# Antibody Fv variants against the sulfur carrier ThiS

The target was ThiS from Sulfolobaceae, a small sulfur-carrier protein of thiamine biosynthesis. The site combined hydrophobic strand residues with a neighbouring loop region rich in acidic side chains.

Target sequence: MKVTVQLVRENKEIVVELPEKATVKDLLKKIGYRVQGSVVVKDGLPIVEDERLNDGDKVQVFLAASGG

Starting Fv: VH: EVQLLESGGGLVQPGGSLRLSCAASGFTSSIYRESWVRQAPGKGLEWVSSILSIANLTYYADSVKGRFTISRDNSKNTLYLQMNSLRAEDTAVYYCARIDFESNRVRELGHVWGQGTTVTVSS VL: QAVLTQPASLSASPGASASLTCTLRSGINVGHKYIYWYQQKPGSPPQYLLRYKSDSHKQQGSGVPSRFSGSKDASANAGILLISGLQSEDEADYYCMIYHDNREVFGGGTKLTVL

Predicted starting complex, target first:
Amino acid sequence: MKVTVQLVRENKEIVVELPEKATVKDLLKKIGYRVQGSVVVKDGLPIVEDERLNDGDKVQVFLAASGG
Amino acid sequence: EVQLLESGGGLVQPGGSLRLSCAASGFTSSIYRESWVRQAPGKGLEWVSSILSIANLTYYADSVKGRFTISRDNSKNTLYLQMNSLRAEDTAVYYCARIDFESNRVRELGHVWGQGTTVTVSS
Amino acid sequence: QAVLTQPASLSASPGASASLTCTLRSGINVGHKYIYWYQQKPGSPPQYLLRYKSDSHKQQGSGVPSRFSGSKDASANAGILLISGLQSEDEADYYCMIYHDNREVFGGGTKLTVL
């Protein structure tokens, strides 16, 4: 499957190829982000790390506030 | 649990302005979405606007774009809706609603609604 | 076509079950969405009941009895709110909602009557 990812800190948009049934956690590992301390937003709502992604999904990836 | 209290409703003429407030109290997280949802007399629920705490992203229904502005004051933990160029069809009870997430793992913590504040737009 | 379609009304007897449907329009896959459910009684604000995407991704609202549950009918592209053991206080309006294109999209609501 392919997921469009906006890396908000880098002001950059990339397409990431993932296995079928891949999760938010798998996406974060693939792009080199820590699961803890990263927030993935889909449809204007944060989604949890074990949530499955779907082909054609568009997500934004943010770093959560440090010390939080 | 988060508790929400709306205020600032009232009677206003068409073309007028009004600012609604929604004060949040109790447990709060750093990752949340706050929304304004309205209900016209005898009608269903209609989403108006939202703010997402991460990056302060704002979203608007097409019917209010350019007239309404959502904002918040983090020091007062208070959400606002600035409503300009009001129309009769904006007459409704305005609710604030909030969904909170755990900051380190983005797990759902709760989803609550306020009591509502009434806006009447009439000549 | 409305994004979410709910029947306007439904009646059921005390002690029975009610199955409230929330049908997504063509082009939106119910399997990809959390379906949020709210209860509203006359003169009161809506109350969050639950959200459901799958058995592994769901949440019951605080204080909401387990006789309220969510499911899906994939062949109908619909979310389902099941209320078992109906009580007279379950008489209310019920709304579904999804997050779609950064928006919160509500169904038109179903008035449940308990006779």
């Amino acid at each position: 499957m392919k997921v469009t990812v906006q890396l908000v800190r880098e002001n950059k948009e990339i397409v990431v190829e993932l296995p079928e049934k891949a999760t938010v956690k798998d996406l974060l590992k693939k792009i080199g982000y820590r699961v803890q301390g990263s927030v993935v937003v889909k449809d204007g709502l944060p989604i949890v790390e074990d949530e499955r992604l779907n082909d054609g999904d568009k997500v934004q990836v943010f770093l959560a506030a440090s010390g939080g | 649990e988060v508790q929400l209290l709306e205020s600032g409703g009232g009677l206003v003429q068409p073309g007028g302005s009004l600012r609604l407030s929604c004060a949040a109290s109790g447990f709060t997280s750093s990752i949340y979405r706050e929304s304004w949802v309205r209900q016209a007399p005898g009608k269903g629920l209609e989403w108006v606007s939202s703010i997402l705490s991460i990056a302060n992203l704002t979203y608007y229904a097409d019917s209010v774009k350019g007239r309404f502005t959502i904002s918040r004051d983090n020091s007062k933990n208070t959400l606002y809706l600035q409503m300009n160029s009001l129309r009769a069809e904006d007459t409704a009870v305005y609710y604030c609603a909030r969904i909170d997430f755990e900051s380190n793992r983005v797990r759902e913590l709760g989803h609550v609604w306020g009591q509502g504040t009434t806006v009447t737009v009439s000549s | 076509q409305a994004v979410l379609t709910q029947p306007a009304s439904l009646s059921a007897s005390p002690g029975a079950s009610a199955s409230l449907t929330c049908t997504l329009r063509s082009g939106i896959n119910v399997g990809h969405k959390y379906i949020y459910w709210y209860q509203q009684k006359p003169g009161s604000p809506p109350q969050y009941l639950l959200r459901y995407k799958s058995d592994s991704h769901k949440q019951q609202g605080s204080g909401v009895p387990s006789r309220f549950s969510g499911s899906k009918d994939a062949s109908a592209n619909a979310g389902i709110l099941l209320i078992s053991g109906l009580q007279s206080e379950d008489e209310a309006d019920y709304y579904c909602m999804i997050y779609h294109d950064n928006r919160e999209v509500f169904g038109g609501g179903t008035k449940l009557t308990v006779l």

Nothing was tested at the bench: all structures and binding effects were predicted by a model. Antibody residues carry H: or L: for the heavy or light chain, target residues have no prefix, and numbering is sequential along each chain.

At the start, the heavy chain covered the strand residues Val39, Val41 and Phe62 and the loop from Gly44 to Ile47. The light chain shared Gly44 and Leu45 and met the polar residues Asp43, Asp50, Glu51 and Asn54. Each mutant was compared with its parent sequence, the best design up to that point.

## Mutant 1

H:Ser103→Leu + L:His57→Arg left predicted affinity about the same, and the parent sequence was kept. In CDR-H3, serine had no steady target contact, and leucine only grazed Ala64. In CDR-L2, arginine preserved histidine's hydrogen bond to the Asp50 backbone and formed salt bridges with Asp50 and Glu51. Such charge pairs may repay little more than the cost of shedding water.

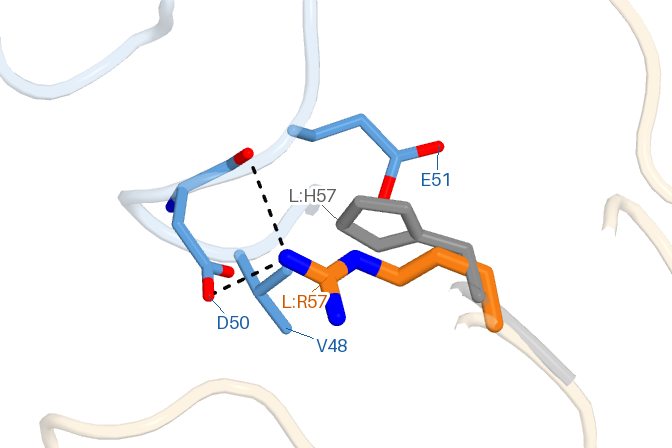
L:His57→Arg beside Val48, Asp50 and Glu51, with the old side chain gray, the new one orange and target residues blue. In every panel, a dashed line is a polar contact in that particular model; only those that persist from model to model count as bonds in the text.

## Mutant 2

With H:Asn104→His, the modelled interaction was essentially unchanged, and the substitution was not retained. This CDR-H3 asparagine had only brushed Gln36, and histidine found no steady partner, so there was apparently little to lose.

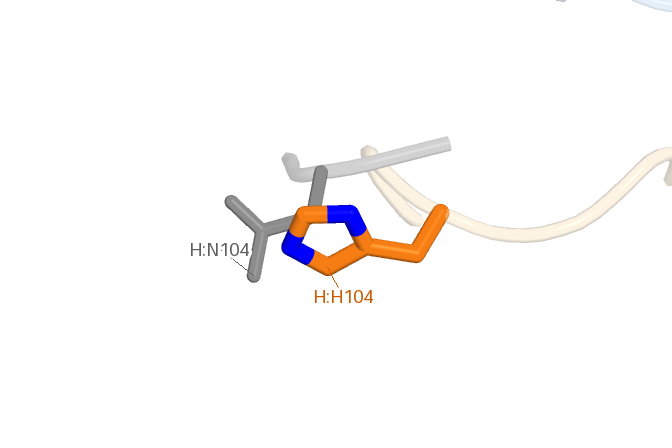
H:Asn104→His, with the old binder overlaid on the new pose and no target residue near enough to draw.

## Mutant 3

H:Ala55→Gly increased predicted affinity and entered the parent sequence. The CDR-H2 alanine had rested against Phe62, whereas glycine hardly reached it, so the contacts did not explain the gain. Glycine permits backbone angles that other residues resist, and may have let the loop sit more comfortably.

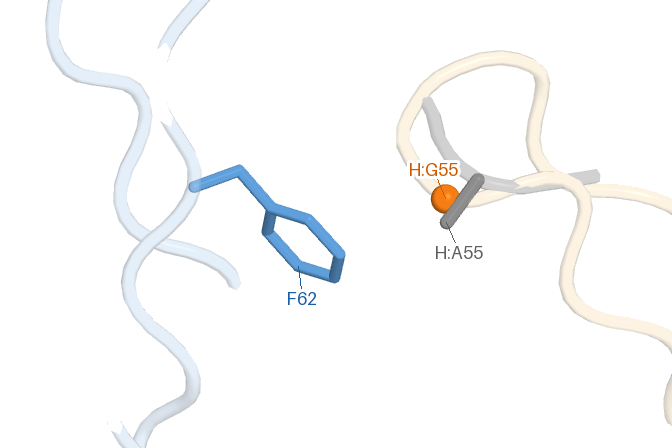
H:Ala55→Gly next to Phe62.

## Mutant 4

L:His32→Thr + L:Tyr99→Lys produced a large predicted loss and was dropped. The CDR-L1 histidine had lain against Asn54 and hydrogen-bonded to it, while the shorter threonine made only a glancing contact. In CDR-L3, lysine still met Leu45 but put a charge where an aromatic ring had covered that nonpolar side chain. H:Ile31 also lost Pro46. Either substitution could have been responsible.

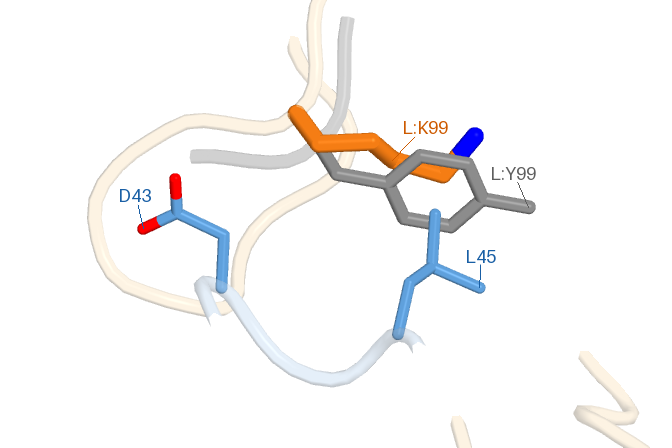
L:Tyr99→Lys with Asp43 and Leu45.

## Mutant 5

The modelled interaction got weaker with H:Gly55→Trp, so glycine stayed. Tryptophan turned a marginal contact with Phe62 into real packing and also reached Val8. Glycine had now outperformed both a small and a large side chain that made more contact, suggesting that backbone freedom mattered more here than covered surface.

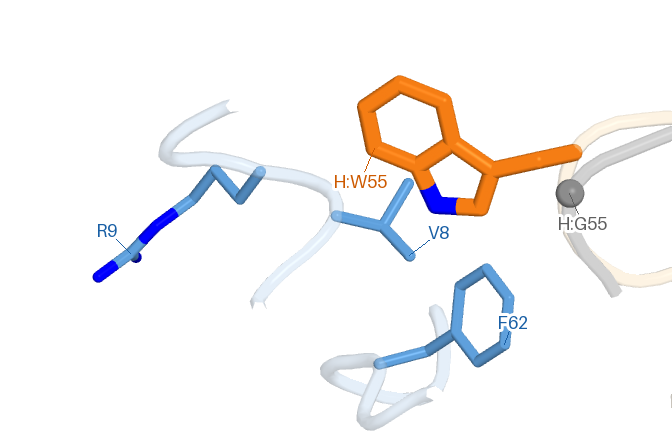
H:Gly55→Trp near Val8, Arg9 and Phe62.

## Mutant 6

L:His57→Arg + L:Asn102→Gly gave no clear predicted gain or loss, and neither was kept. Arginine again replaced histidine's contacts at Asp50 with salt bridges to Asp50 and Glu51. In CDR-L3, asparagine had leaned on Asp43 and hydrogen-bonded to the Gly44 backbone. Glycine instead made a main-chain hydrogen bond to the Asp43 backbone, which may have compensated. Elsewhere, H:Leu52 lost its contact with Pro46.

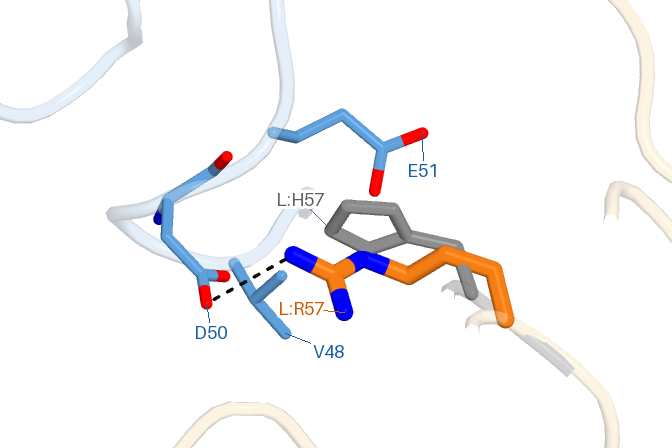
L:His57→Arg alongside Val48, Asp50 and Glu51.

## Mutant 7

H:Ile54→Val + L:Lys33→Tyr brought a predicted gain, and both were carried forward. Valine covered Val39 and Phe62 just as isoleucine had. In CDR-L1, tyrosine gave up lysine's salt bridge and only skimmed Asp43. The contacts offered no clear reason for the gain, and neither substitution could be credited alone, but that salt bridge appeared dispensable.

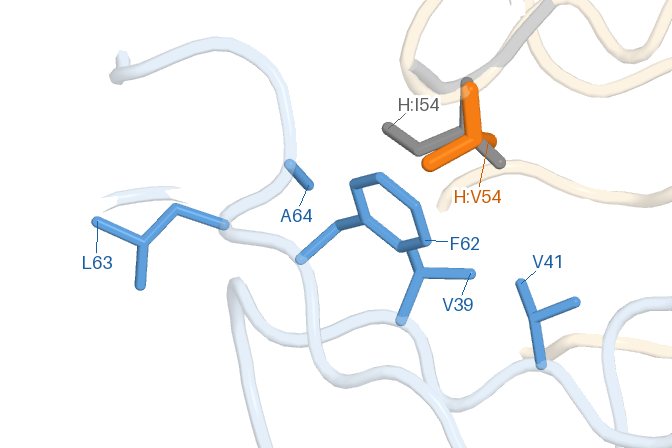
H:Ile54→Val among Val39, Val41, Phe62, Leu63 and Ala64.

## Mutant 8

After H:Arg33→Pro + L:Asp101→Ser, predicted affinity decreased, and the pair was set aside. The CDR-H1 arginine had hydrogen-bonded to the Gly44 backbone and lain along Leu45. Proline, which cannot donate a hydrogen bond, only brushed Gly44 and Pro46.

Serine kept the backbone hydrogen bond to Asp43 while removing a nearby like charge, so proline seemed the likelier cause. L:Tyr99 gained contact with Asp43, but H:Ile31 lost Pro46 and H:Val54 lost Val39.

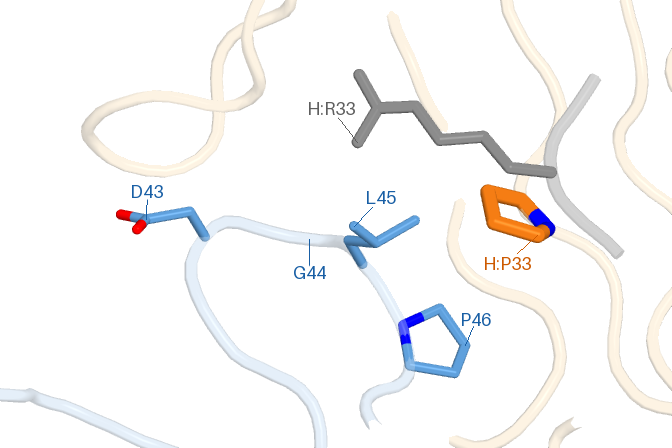
H:Arg33→Pro facing Asp43, Gly44, Leu45 and Pro46.

## Mutant 9

H:Leu52→Tyr + L:Arg51→Tyr made the modelled interaction much weaker and was discarded. The CDR-H2 leucine had spanned Val41 and Pro46, whereas tyrosine met Val41 and Phe62. The light-chain framework arginine had grazed Leu45, and its replacement made no steady contact.

The Fv also moved on the target. H:Ile31 traded Pro46 for Ala64, H:Val54 left Val39 and H:Tyr59 left Gly44, while H:Phe101 reached Val39 and L:Tyr34 reached Leu45. Extra bulk at H:52 may have forced the move, though it was not tested alone.

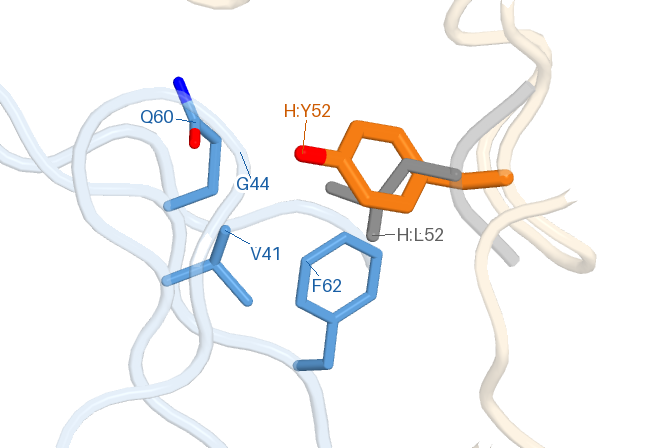
H:Leu52→Tyr with Val41, Gly44, Gln60 and Phe62, the old binder overlaid on the new pose.

## Mutant 10

H:Arg107→Leu + L:Asn102→Leu led to a predicted loss, leaving the parent sequence in place. Both residues at H:107 made only faint contact with Val48. At L:102, leucine still lay against Asp43, but its nonpolar side chain could not reproduce the hydrogen bond to Gly44, a plausible cost. H:Ile31 also lost Pro46, and H:Val106 lost Ile47.

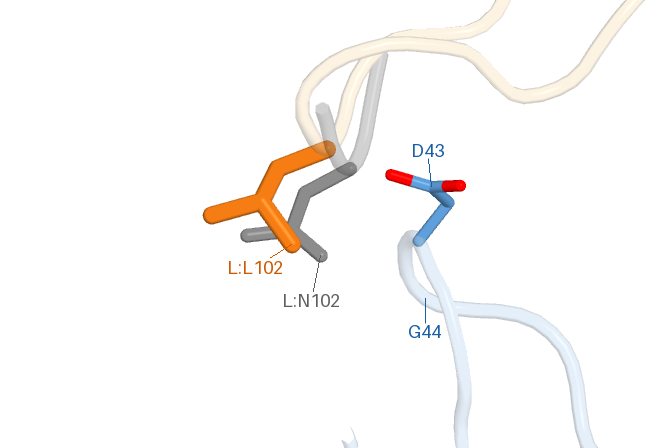
L:Asn102→Leu beside Asp43 and Gly44.

## Mutant 11

H:Leu52→Phe + H:Val106→Ile decreased predicted affinity and was not retained. Phenylalanine kept leucine's partners, Val41 and Pro46. In CDR-H3, isoleucine added Val39 to valine's contacts with Pro46, Ile47 and Val48, while H:Val54 lost Val39. The two larger side chains may have crowded a hydrophobic patch that was already well filled.

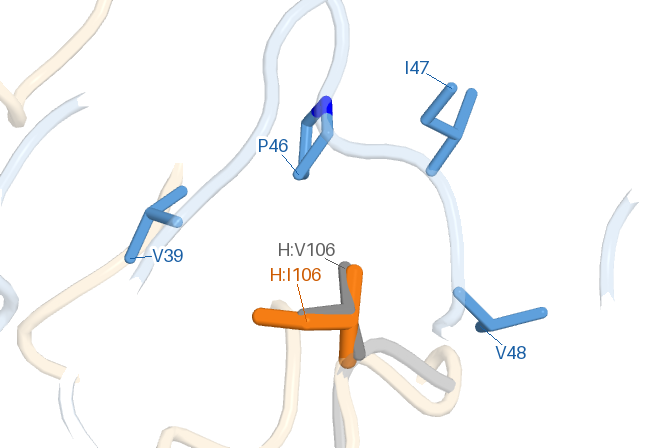
H:Val106→Ile against Val39, Pro46, Ile47 and Val48.

## Mutant 12

For L:Tyr99→His + L:Asp101→Ser, predicted affinity held roughly level, and the parent sequence stood. Histidine took over tyrosine's contact with Leu45, suggesting that another flat ring could serve. Serine again preserved the backbone hydrogen bond to Asp43 without the like charge, while H:Val106 lost Ile47. The apparent tolerance of serine pointed further toward proline as the problem in mutant 8.

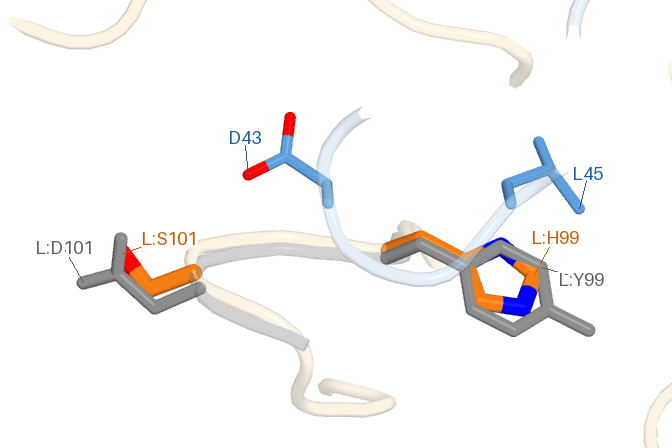
L:Tyr99→His + L:Asp101→Ser with Asp43 and Leu45.

## Mutant 13

L:Tyr99→Arg caused a large predicted loss on its own, so tyrosine remained. Arginine still touched Leu45, but L:His32 lost its hydrogen bond to Asn54, and L:Tyr34 and L:His57 both lost their packing against Glu51. Together with the lysine and histidine variants, this suggested that L:99 needed a neutral ring, and that a long cation there unsettled other light-chain contacts.

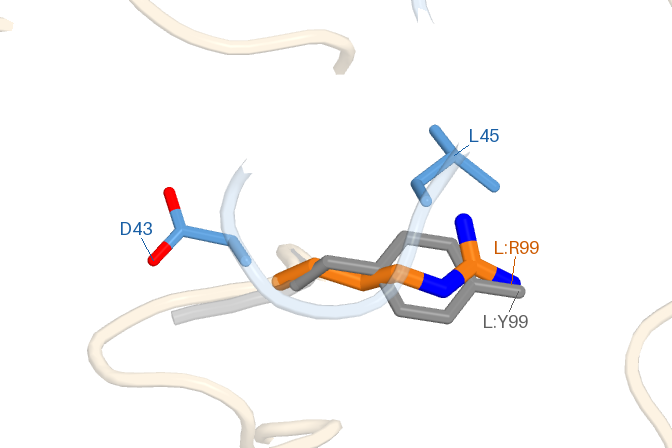
L:Tyr99→Arg near Asp43 and Leu45.

## Mutant 14

L:Asn102→Arg weakened the modelled interaction and was dropped. Arginine stayed against Asp43 without forming a salt bridge, and the hydrogen bond to Gly44 disappeared, as did L:His57's packing against Glu51. Asparagine and glycine had each bonded to this loop's backbone, while leucine and arginine had not, so that anchor probably mattered more than complementary charge.

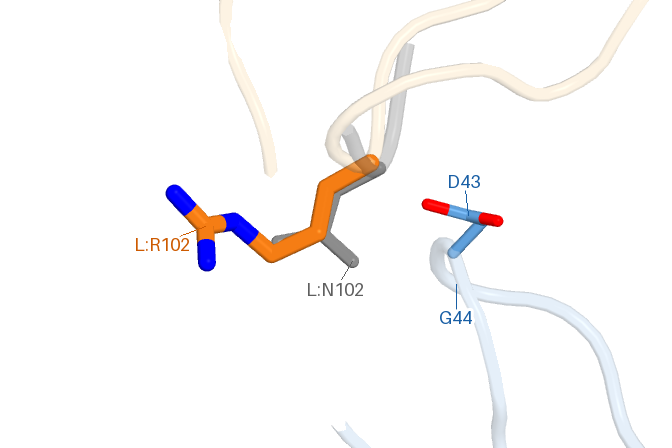
L:Asn102→Arg next to Asp43 and Gly44.

## Mutant 15

With H:Arg33→Tyr + H:Arg107→Pro, predicted affinity decreased, and neither was kept. Tyrosine maintained contact with Leu45 but lacked arginine's hydrogen bond to Gly44. Proline lost a faint contact with Val48 and may have reshaped CDR-H3, since H:Val106 left Pro46 and Ile47 while H:Asn104 gained a hydrogen bond to the Ser38 backbone. H:Ile31 lost Pro46 too. Both substitutions were plausible contributors.

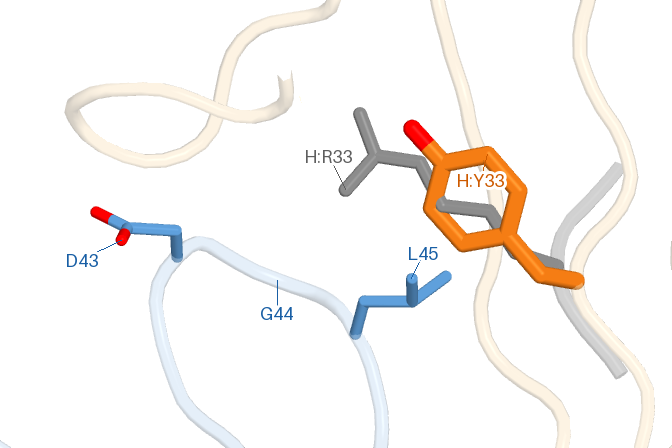
H:Arg33→Tyr facing Asp43, Gly44 and Leu45.

## Mutant 16

H:Val54→Leu + L:Tyr34→Lys strengthened the modelled interaction and became the parent sequence. Leucine brought a larger aliphatic group to the same partners, Val39 and Phe62. In CDR-L1, tyrosine's packing against Glu51 gave way to a lysine salt bridge, a natural match for this acidic stretch. L:His32 gained a backbone hydrogen bond to Lys42, although H:Ile31 lost Pro46 and H:Val106 lost Ile47. The gain could have come from charge pairing, fuller packing or both.

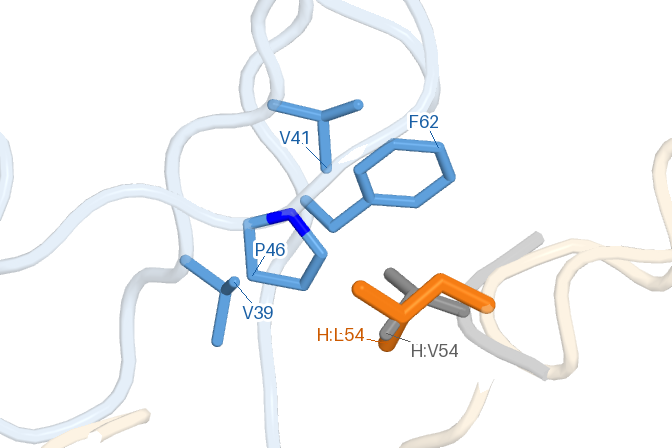
H:Val54→Leu among Val39, Val41, Pro46 and Phe62.

## Mutant 17

H:Leu54→Ile made no appreciable difference to predicted affinity, so leucine stayed. Both isomers covered Val39 and Phe62. H:Ile31 regained Pro46, and H:Val106 exchanged Val48 for Ile47. The position seemed to accept either branching pattern.

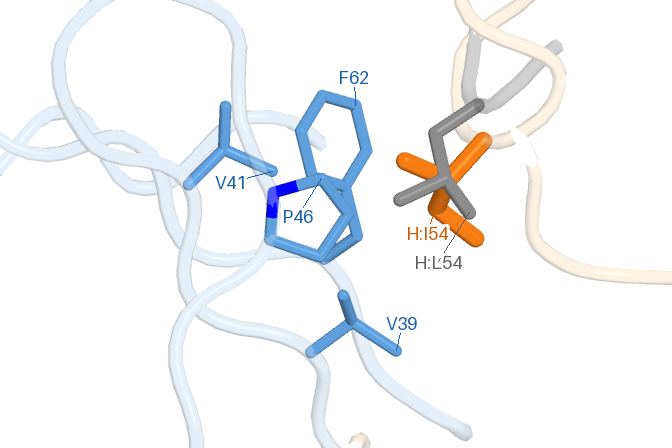
H:Leu54→Ile with Val39, Val41, Pro46 and Phe62.

## The final design and what the predictions favor

Mutant 16 was the best design, with a large predicted gain over the start. Its net substitutions were H:Ile54→Leu + H:Ala55→Gly + L:Lys33→Tyr + L:Tyr34→Lys, and its interface was modelled with confidence.

Final Fv: VH: EVQLLESGGGLVQPGGSLRLSCAASGFTSSIYRESWVRQAPGKGLEWVSSILSLGNLTYYADSVKGRFTISRDNSKNTLYLQMNSLRAEDTAVYYCARIDFESNRVRELGHVWGQGTTVTVSS VL: QAVLTQPASLSASPGASASLTCTLRSGINVGHYKIYWYQQKPGSPPQYLLRYKSDSHKQQGSGVPSRFSGSKDASANAGILLISGLQSEDEADYYCMIYHDNREVFGGGTKLTVL

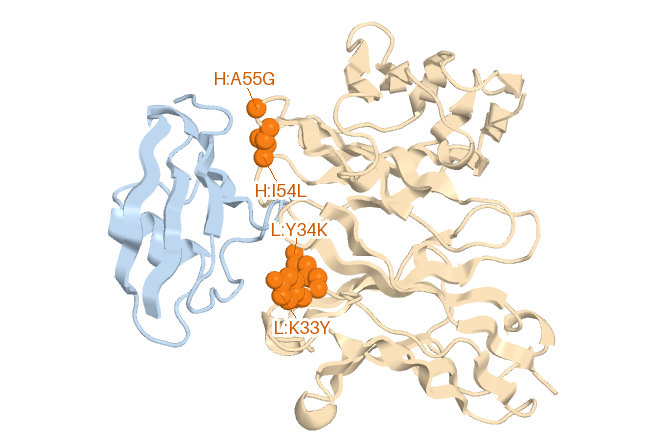
The whole final complex, with ThiS pale blue, the Fv pale orange and side chains that differ from the start as orange spheres.

On the hydrophobic patch, the predictions favored medium-sized aliphatic side chains: H:Leu52 on Val41, leucine or isoleucine at H:54 on Val39 and Phe62, and H:Val106 across Val39, Pro46 and Val48. Glycine was preferred at H:55, and both mutants with an aromatic residue at H:52 lost predicted affinity, though each carried a second substitution.

Along Asp43 to Leu45, they favored backbone hydrogen bonds backed by nonpolar cover. H:Arg33 and L:Asn102 held the Gly44 backbone, and the main chain of L:Asp101 held Asp43. H:Ile99, H:Phe101 and a neutral ring at L:99 surrounded Leu45.

At the acidic stretch, the best design paired H:Arg105 with Glu49 and both L:Lys34 and L:Lys53 with Glu51, while L:His57 and L:His32 hydrogen-bonded to Asp50 and Asn54, respectively. Positive charge was no general remedy, since the salt bridges from arginine at L:57 came with no predicted gain. The predictions argued most strongly against a long cation at L:99, and also against adding aromatic bulk to CDR-H2 or giving up a hydrogen bond to the Gly44 backbone without a replacement.